Side-chain variants of a minibinder for a DUF1292 protein

The binder was modelled against a surface of a DUF1292 domain-containing protein from Bacillota where a helix, several strands and their adjoining loops present a mixture of hydrophobic and charged side chains.

The target sequence was MKKFIDFLERLEENKIYYSLDKIRNDYIMVDIAVPGERWEVEFATDGNIVVERFRSIGDVEGEEAIKDLFDNFSD

The starting 90-residue minibinder was SIEEFYILLIYNLGGRIIALKAVPEKDADAEFDAAAGLPGVYVVLALVTLDHDDKYDGASSEILRMSSGSPELRRKSEEYLSFLARRLKQ

Predicted starting complex, target first:
């Protein structure tokens, strides 16, 4: 509890926006958006903290990208 | 030992939790009033109690105040706080 709350407090003190995702199984997930990256930080009940970072590919695309999504990933 | 947390949950109007804070007991009502005055949010104030000496049932939660009278918001908050208390007791 304290480690999780301290982390959220530190994000707020540093003006880093976050939201809490759906709690599943044994993890609580914090979604963090920063310039060029999105972080998923998972707090496990055993005290483990698992971090995944998603880096932007850097390109802004138009509406045509929606077609690519369904053409390439819908099977 | 017993550990107490006064927790503010702040929801957007779509029902997603966008902030979770622990506040000192002496500030809990003032922090609730301040958050409840913001547009576009629902606020819940709760007490989470952890008894670290009780290995079977050492976690509990109680909703103290809500900025909305919604039974659905109360149910969601109770479920989330109960899960949070049990999962993060350690």
């Amino acid at each position: 509890m304290k480690k999780f709350i301290d982390f959220l407090e530190r994000l707020e003190e540093n003006k880093i926006y976050y939201s809490l995702d759906k709690i599943r199984n044994d993890y609580i997930m914090v979604d963090i958006a920063v310039p060029g990256e999105r972080w998923e930080v998972e707090f496990a009940t055993d005290g483990n903290i698992v971090v995944e970072r998603f880096r932007s590919i850097g390109d802004v695309e138009g509406e045509e990208a929606i077609k690519d999504l369904f053409d390439n990933f819908s099977d | 030992s017993i550990e107490e947390f006064y927790i503010l949950l702040i929801y957007n109007l779509g029902g997603r939790i966008i902030a979770l804070k622990a506040v000192p007991e002496k500030d809990a009502d003032a922090e609730f009033d301040a958050a409840a005055g913001l547009p576009g949010v629902y606020v819940v104030l709760a007490l989470v109690t952890l008894d670290h000496d009780d290995k079977y049932d050492g976690a509990s939660s109680e909703i103290l105040r809500m900025s909305s009278g919604s039974p659905e918001l109360r149910r969601k908050s109770e479920e989330y706080l109960s899960f949070l208390a049990r999962r993060l007791k350690q």

All structures and effects on binding were computed rather than measured, and may be mistaken. Each candidate was made from, and compared with, the current lead, initially the starting design. Residues belong to the binder unless assigned to the target.

Candidate 1 had tryptophan in place of Ala19 in strand 2, with methionine in place of Tyr80 and isoleucine in place of Phe83 in helix 2. The starting design could not be placed reliably on the target, so its contacts were unknown. After these mutations, the binder showed a predicted loss in affinity, and its position remained uncertain.

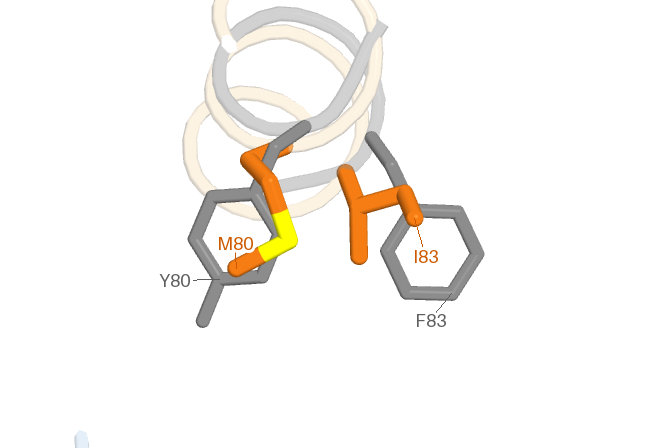
Isoleucine in place of Phe83 and methionine in place of Tyr80, with old side chains gray and new ones orange; target residues, blue in close-ups, were too distant to draw. These views use one predicted model apiece and draw its polar contacts as dashes; the text counts only contacts that most of the models share.

Candidate 2 carried isoleucine in place of Phe5 in strand 1, tyrosine in place of Ile17 in strand 2 and glutamate in place of Arg87 in helix 2. Under these mutations, computed affinity went down. No dependable structure emerged to explain why.

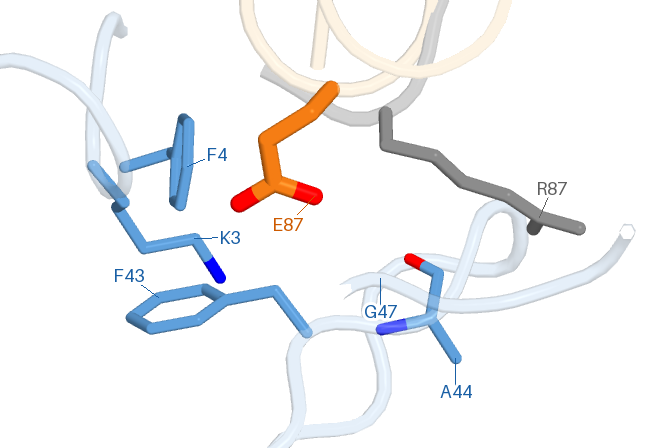
Glutamate in place of Arg87, with target Lys3, Phe4, Phe43, Ala44 and Gly47.

Candidate 3 combined methionine in place of Val48 in strand 3, tyrosine in place of Leu84 in helix 2 and leucine in place of the terminal Gln90. The model judged the combination detrimental, again without settling on a binding mode.

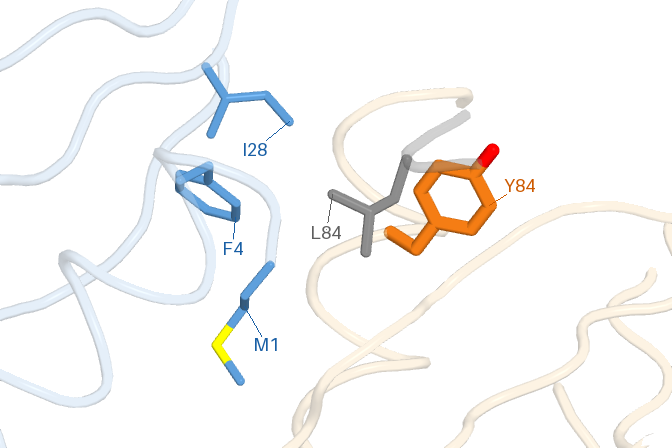
Tyrosine in place of Leu84, with target Met1, Phe4 and Ile28.

Candidate 4 had tryptophan in place of Phe5 and lysine in place of the loop residue Leu13. Our calculations indicated that the pair was roughly neutral toward complex formation. Its contacts were unresolved, and it was not retained.

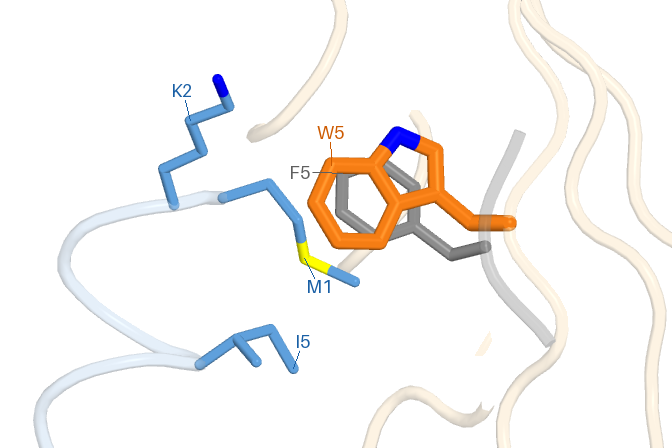
Tryptophan in place of Phe5, with target Met1, Lys2 and Ile5.

Candidate 5 carried tryptophan in place of Ile18 in strand 2, alanine in place of Tyr80 and serine in place of Gln90. Its engagement with the target was predicted to fade, for reasons the uncertain structure could not reveal.

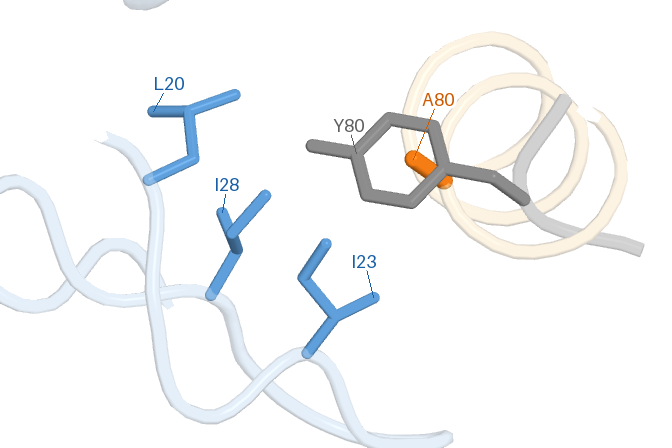
Alanine in place of Tyr80, with target Leu20, Ile23 and Ile28.

Candidate 6 trimmed three side chains of helix 2, with phenylalanine in place of Tyr80, alanine in place of Leu84 and valine in place of Leu88. After these mutations, the binder showed a loss in modelled affinity and still lacked a reliable orientation.

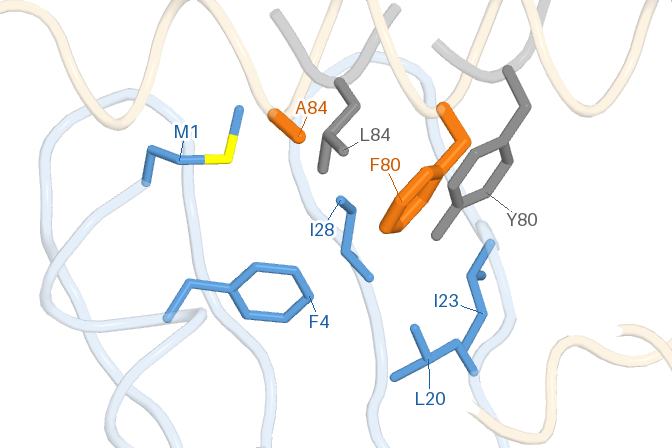
Phenylalanine in place of Tyr80 and alanine in place of Leu84, with target Phe4, Leu20 and Ile28.

Candidate 7 had tyrosine in place of Phe5, leucine in place of Gly15 in strand 2 and valine in place of Phe83. Predicted affinity went down, with no trustworthy contacts to interpret.

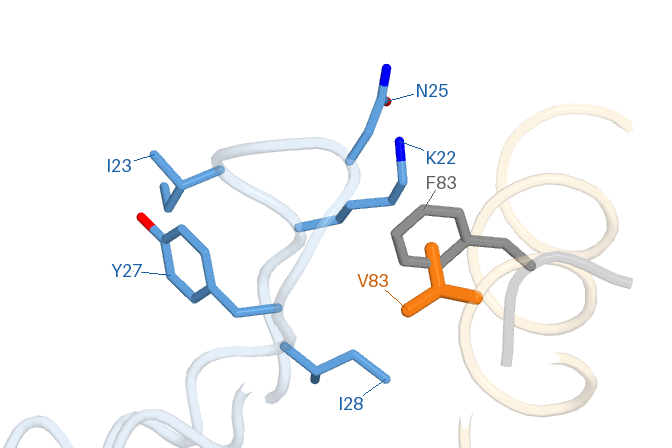
Valine in place of Phe83, with target Lys22, Tyr27 and Ile28.

Candidate 8 paired tryptophan in place of Phe5 with valine in place of Phe83. The computed verdict was detrimental. The complex was again poorly defined, and the starting design remained the current lead.

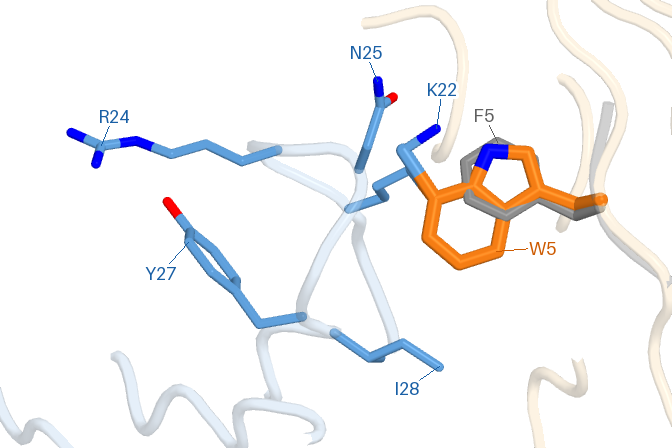
Tryptophan in place of Phe5, with target Lys22, Arg24, Tyr27 and Ile28.

Candidate 9 carried threonine in place of Phe83 and isoleucine in place of Arg87, one turn apart on helix 2. Our calculations indicated that the pair strongly favored complex formation, and it became the current lead. In a now well-defined complex, Thr83 rested against target Lys22, Asp26, Tyr27 and Ile28, while Ile87 met target Phe4, Ile28, Phe43, Ala44 and Thr45. This largely nonpolar patch probably suited isoleucine better than charged arginine or glutamate, although neither mutation was tested alone.

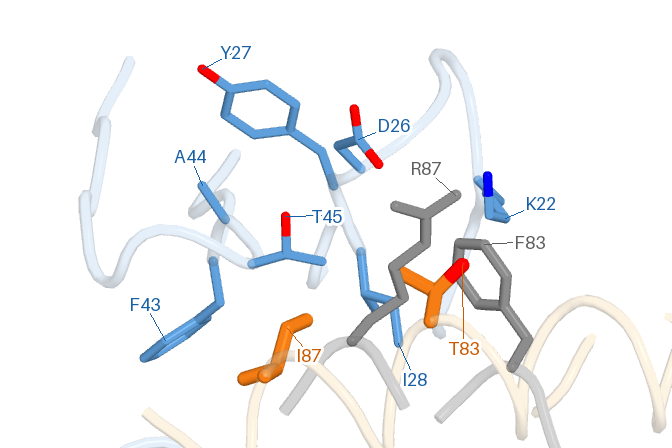
Isoleucine in place of Arg87 and threonine in place of Phe83, with target Lys22, Asp26, Ile28 and Phe43.

Candidate 10 had methionine in place of Arg16 in strand 2 and proline in place of Leu88. Arg16 had formed a hydrogen bond to target Ser19 and salt bridges with target Asp21 and Asp31, and Leu88 had lain against target Ile5. Engagement was predicted to fade. Met16 only leaned on target Ser19, while Pro88 met target Thr45 and Gly47 and made a backbone hydrogen bond with target Met1. Lost charge pairing or proline's distortion of the helix end could have been responsible.

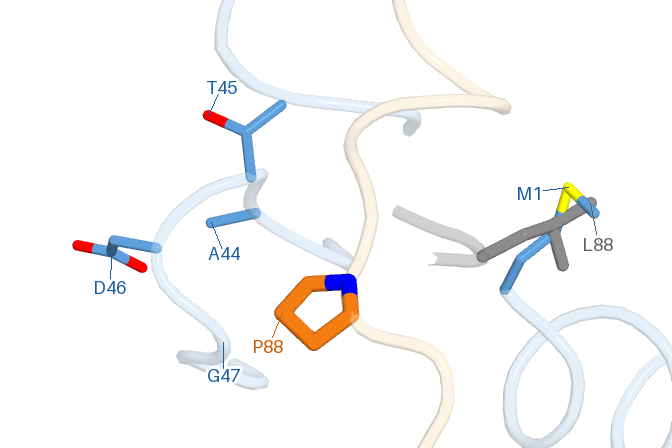
Proline in place of Leu88, with target Met1, Thr45 and Gly47.

Candidate 11 combined arginine in place of Ile7 in strand 1 with leucine in place of Ile17 and serine in place of Lys21 in strand 2. Ile7 had grazed target Ile5, and Lys21 target Glu12, whereas Ile17 had both packed against target Leu20 and shared a backbone hydrogen bond with it. After these mutations, the binder showed a large predicted loss in affinity and could no longer be placed reliably. Leucine favors strands less than isoleucine does and may have loosened the backbone pairing, although a new charge near target Ile5 was also a plausible cause.

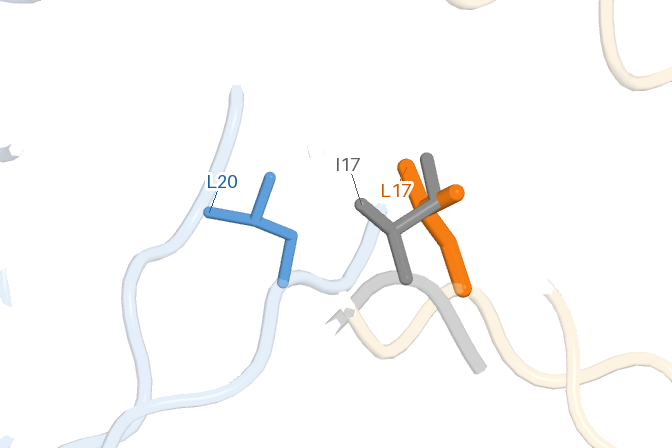
Leucine in place of Ile17, with target Leu20.

Candidate 12 carried serine in place of Ile18, tryptophan in place of Thr83 and serine in place of Leu88. The old residues had, respectively, brushed target Tyr18 and Ser19, contacted target Lys22 and Asp26 through Ile28, and rested on target Ile5. Computed affinity held about steady, leaving the current lead unchanged. Ser18 stayed peripheral and Ser88 only skimmed target Met1. Trp83 reached further, to target Phe4, Ile23, Phe43 and Thr45, and hydrogen-bonded to the backbone of target Asp26, but Ile87 lost target Ile28 and Phe43. The large ring apparently took over part of its neighbor's patch, so gains and losses may have cancelled.

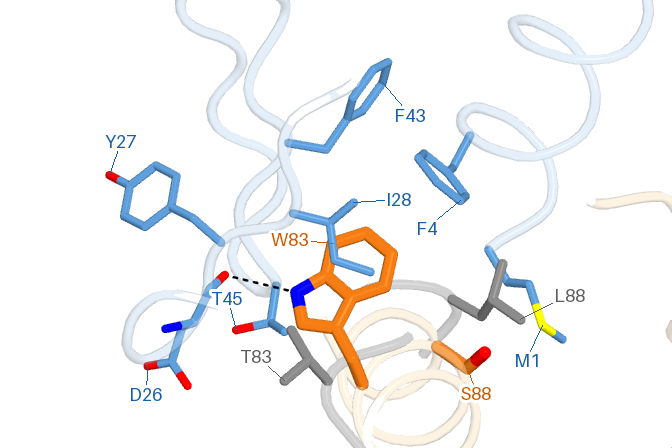
Tryptophan in place of Thr83 and serine in place of Leu88, with target Met1, Phe4, Asp26, Ile28 and Phe43.

Candidate 13 had valine in place of Ala22 in strand 2 and methionine in place of Leu88, where both old residues had touched target Ile5. The model judged the pair detrimental. Val22 kept that contact, but Met88 lay against target Lys2 instead. Binder Leu20 lost target Phe4, and Tyr80 lost its packing on target Asp21 and its hydrogen bond to target Lys22, suggesting that the new shapes had nudged the wider interface.

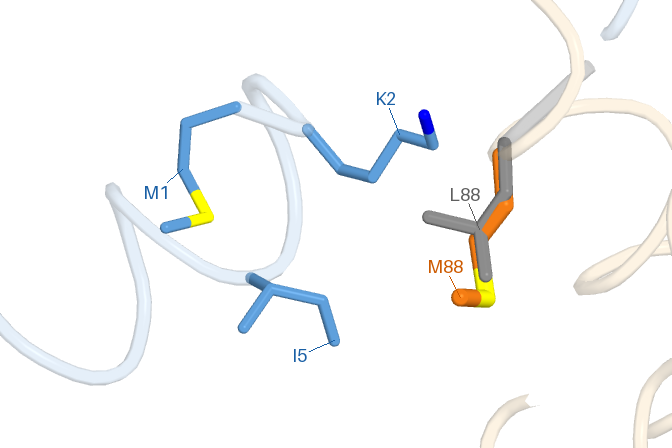
Methionine in place of Leu88, with target Met1, Lys2 and Ile5.

Candidate 14 carried asparagine in place of Lys21, which had scarcely reached target Glu12, and lysine in place of Leu88, the partner of target Ile5. Engagement was predicted to fade sharply. Asn21 hydrogen-bonded to target Glu12, and Lys88 made a backbone hydrogen bond with target Thr45 but left target Ile5. Binder Leu20, Thr83 and Ile87 each lost some packing. The new polar contacts probably could not compensate for the poorer fit.

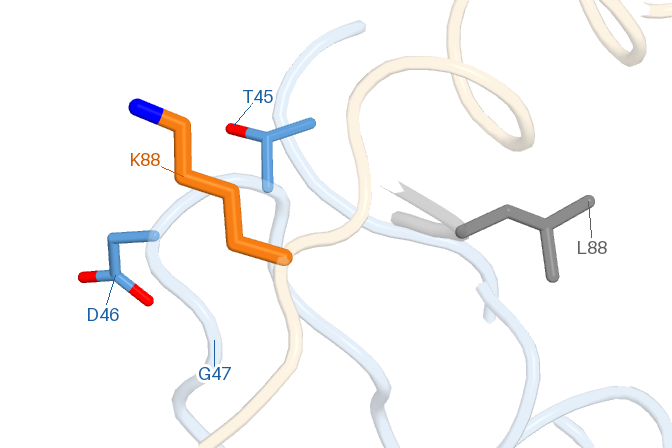
Lysine in place of Leu88, with target Thr45, Asp46 and Gly47.

Candidate 15 combined tyrosine in place of Arg16, valine in place of Ala22 and lysine in place of Tyr80. Arg16 had paired with target Asp21 and Asp31, Ala22 had touched target Ile5, and Tyr80 had covered target Leu20 through Lys22. After these mutations, the binder showed a large loss in expected affinity, and its orientation became uncertain. Removing the salt bridges while putting a charge beside target Leu20 may have undermined both the strand and the helix contacts.

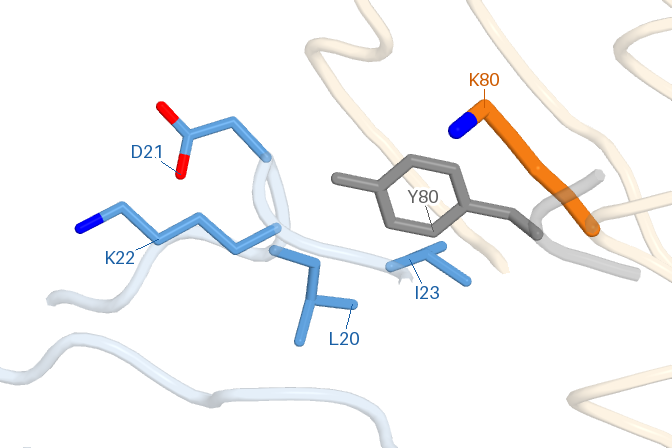
Lysine in place of Tyr80, with target Leu20, Asp21, Lys22 and Ile23.

Candidate 16 had isoleucine in place of Ala19, alanine in place of Lys21 and methionine in place of Lys89 in helix 2. Ala19 had grazed target Glu12 and Tyr18, Lys21 had grazed target Glu12, and Lys89 had lacked a lasting contact. Predicted affinity went up, and this became the current lead. Ile19 remained marginal, and neither Ala21 nor Met89 contacted the target consistently, so direct contacts did not explain the gain. Elsewhere, Tyr80 gained a hydrogen bond to the backbone of target Leu20, and Thr83 exchanged packing on target Lys22 for a hydrogen bond.

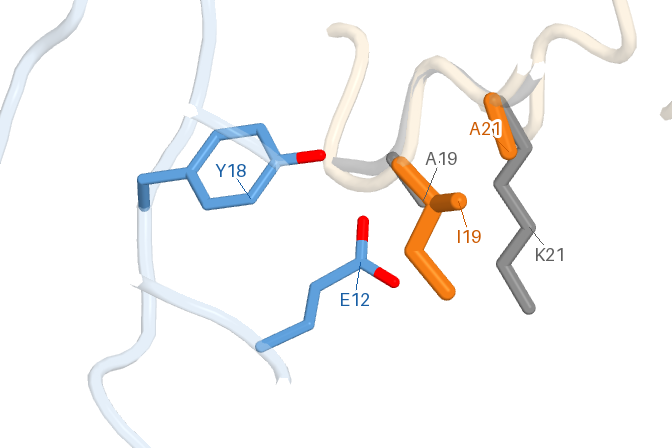
Isoleucine in place of Ala19 and alanine in place of Lys21, with target Glu12 and Tyr18.

Candidate 17 carried alanine in place of Ile19, aspartate in place of Glu79 in helix 2 and phenylalanine in place of Tyr80. Ile19 had brushed target Glu12 and Tyr18, and Glu79 target Lys22. Tyr80 had packed against target Leu20 through Lys22, hydrogen-bonding to their backbone, and against target Ile28. The computed verdict was beneficial, and all three mutations entered the current lead. Ala19 only skimmed target Tyr18, Asp79 formed a salt bridge with target Lys22, and Phe80 kept target Leu20 and Ile28, the latter now also met by Leu84. The charge pair and nonpolar packing plausibly outweighed the lost hydrogen bonds, though their contributions were not separated.

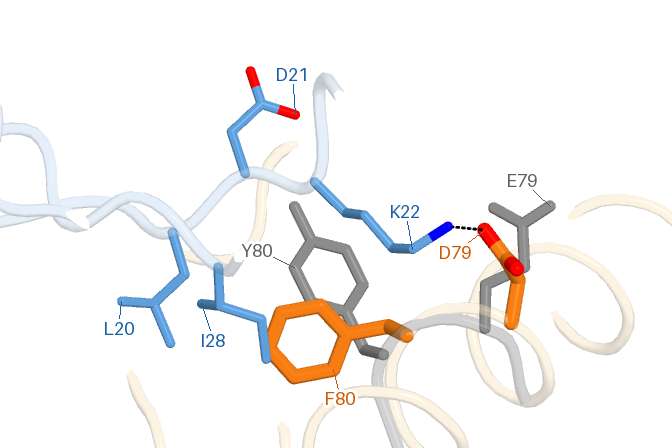
Phenylalanine in place of Tyr80 and aspartate in place of Glu79, with target Leu20, Asp21, Lys22 and Ile28.

Candidate 18 had tryptophan in place of Thr83, phenylalanine in place of Leu84 and leucine in place of Arg86, all in helix 2. Thr83 had touched target Lys22, Asp26 and Ile28, and Leu84 target Phe4 and Ile28. Arg86 had made a salt bridge with target Asp26 and a hydrogen bond to target Thr45. Our calculations indicated that the mutations strongly disfavored complex formation, and no reliable arrangement remained. Since Trp83 had been tolerated in candidate 12, crowding by a second ring or loss of the arginine's polar contacts seemed likelier causes than tryptophan alone.

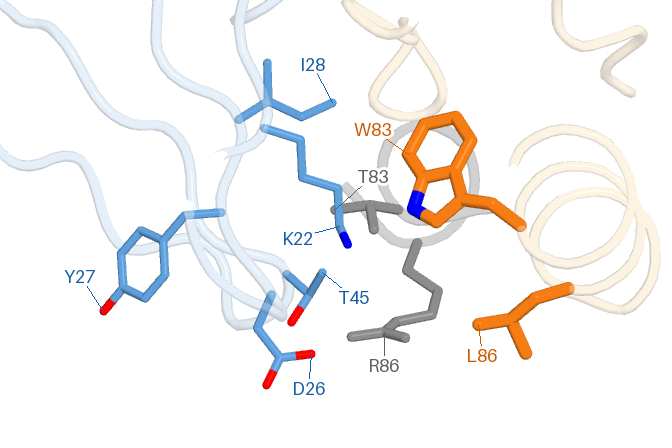
Tryptophan in place of Thr83 and leucine in place of Arg86, with target Lys22, Asp26, Ile28 and Thr45.

Candidate 17 was the best design overall, predicted to bind far better than the start through a confidently modelled interface. It differed from the start by Ala21, Asp79, Phe80, Thr83, Ile87 and Met89.

Its sequence was SIEEFYILLIYNLGGRIIALAAVPEKDADAEFDAAAGLPGVYVVLALVTLDHDDKYDGASSEILRMSSGSPELRRKSEDFLSTLARILMQ

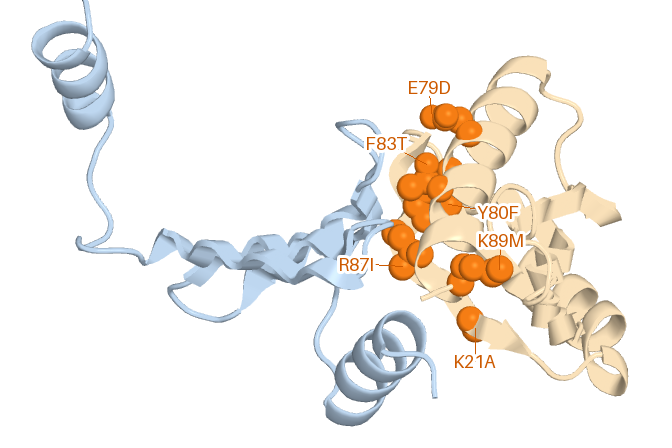
The final complex, with the target pale blue, the binder pale orange and side chains differing from the start as orange spheres.

The predictions favored a binder that held this target mainly through strand 2 and helix 2. On the strand, they favored Ile17 paired with the backbone of target Leu20, and nonpolar residues at 20 and 22 against the target's helix. On helix 2, they favored hydrophobic side chains at 80, 84, 87 and 88 over target Leu20, Ile28, Phe4, Phe43 and Ile5, with threonine sufficient at 83. Complementary charges ringed this core: Glu3 against target Lys2, Arg16 against target Asp21 and Asp31, Asp79 against target Lys22, and Arg86 against target Asp26. With the caveat that mutations always came in groups, the predictions argued against charge at 7, 80, 87 or 88, proline or methionine at 88, replacing Ile17 or either interface arginine, and large rings at 83 and 84 together.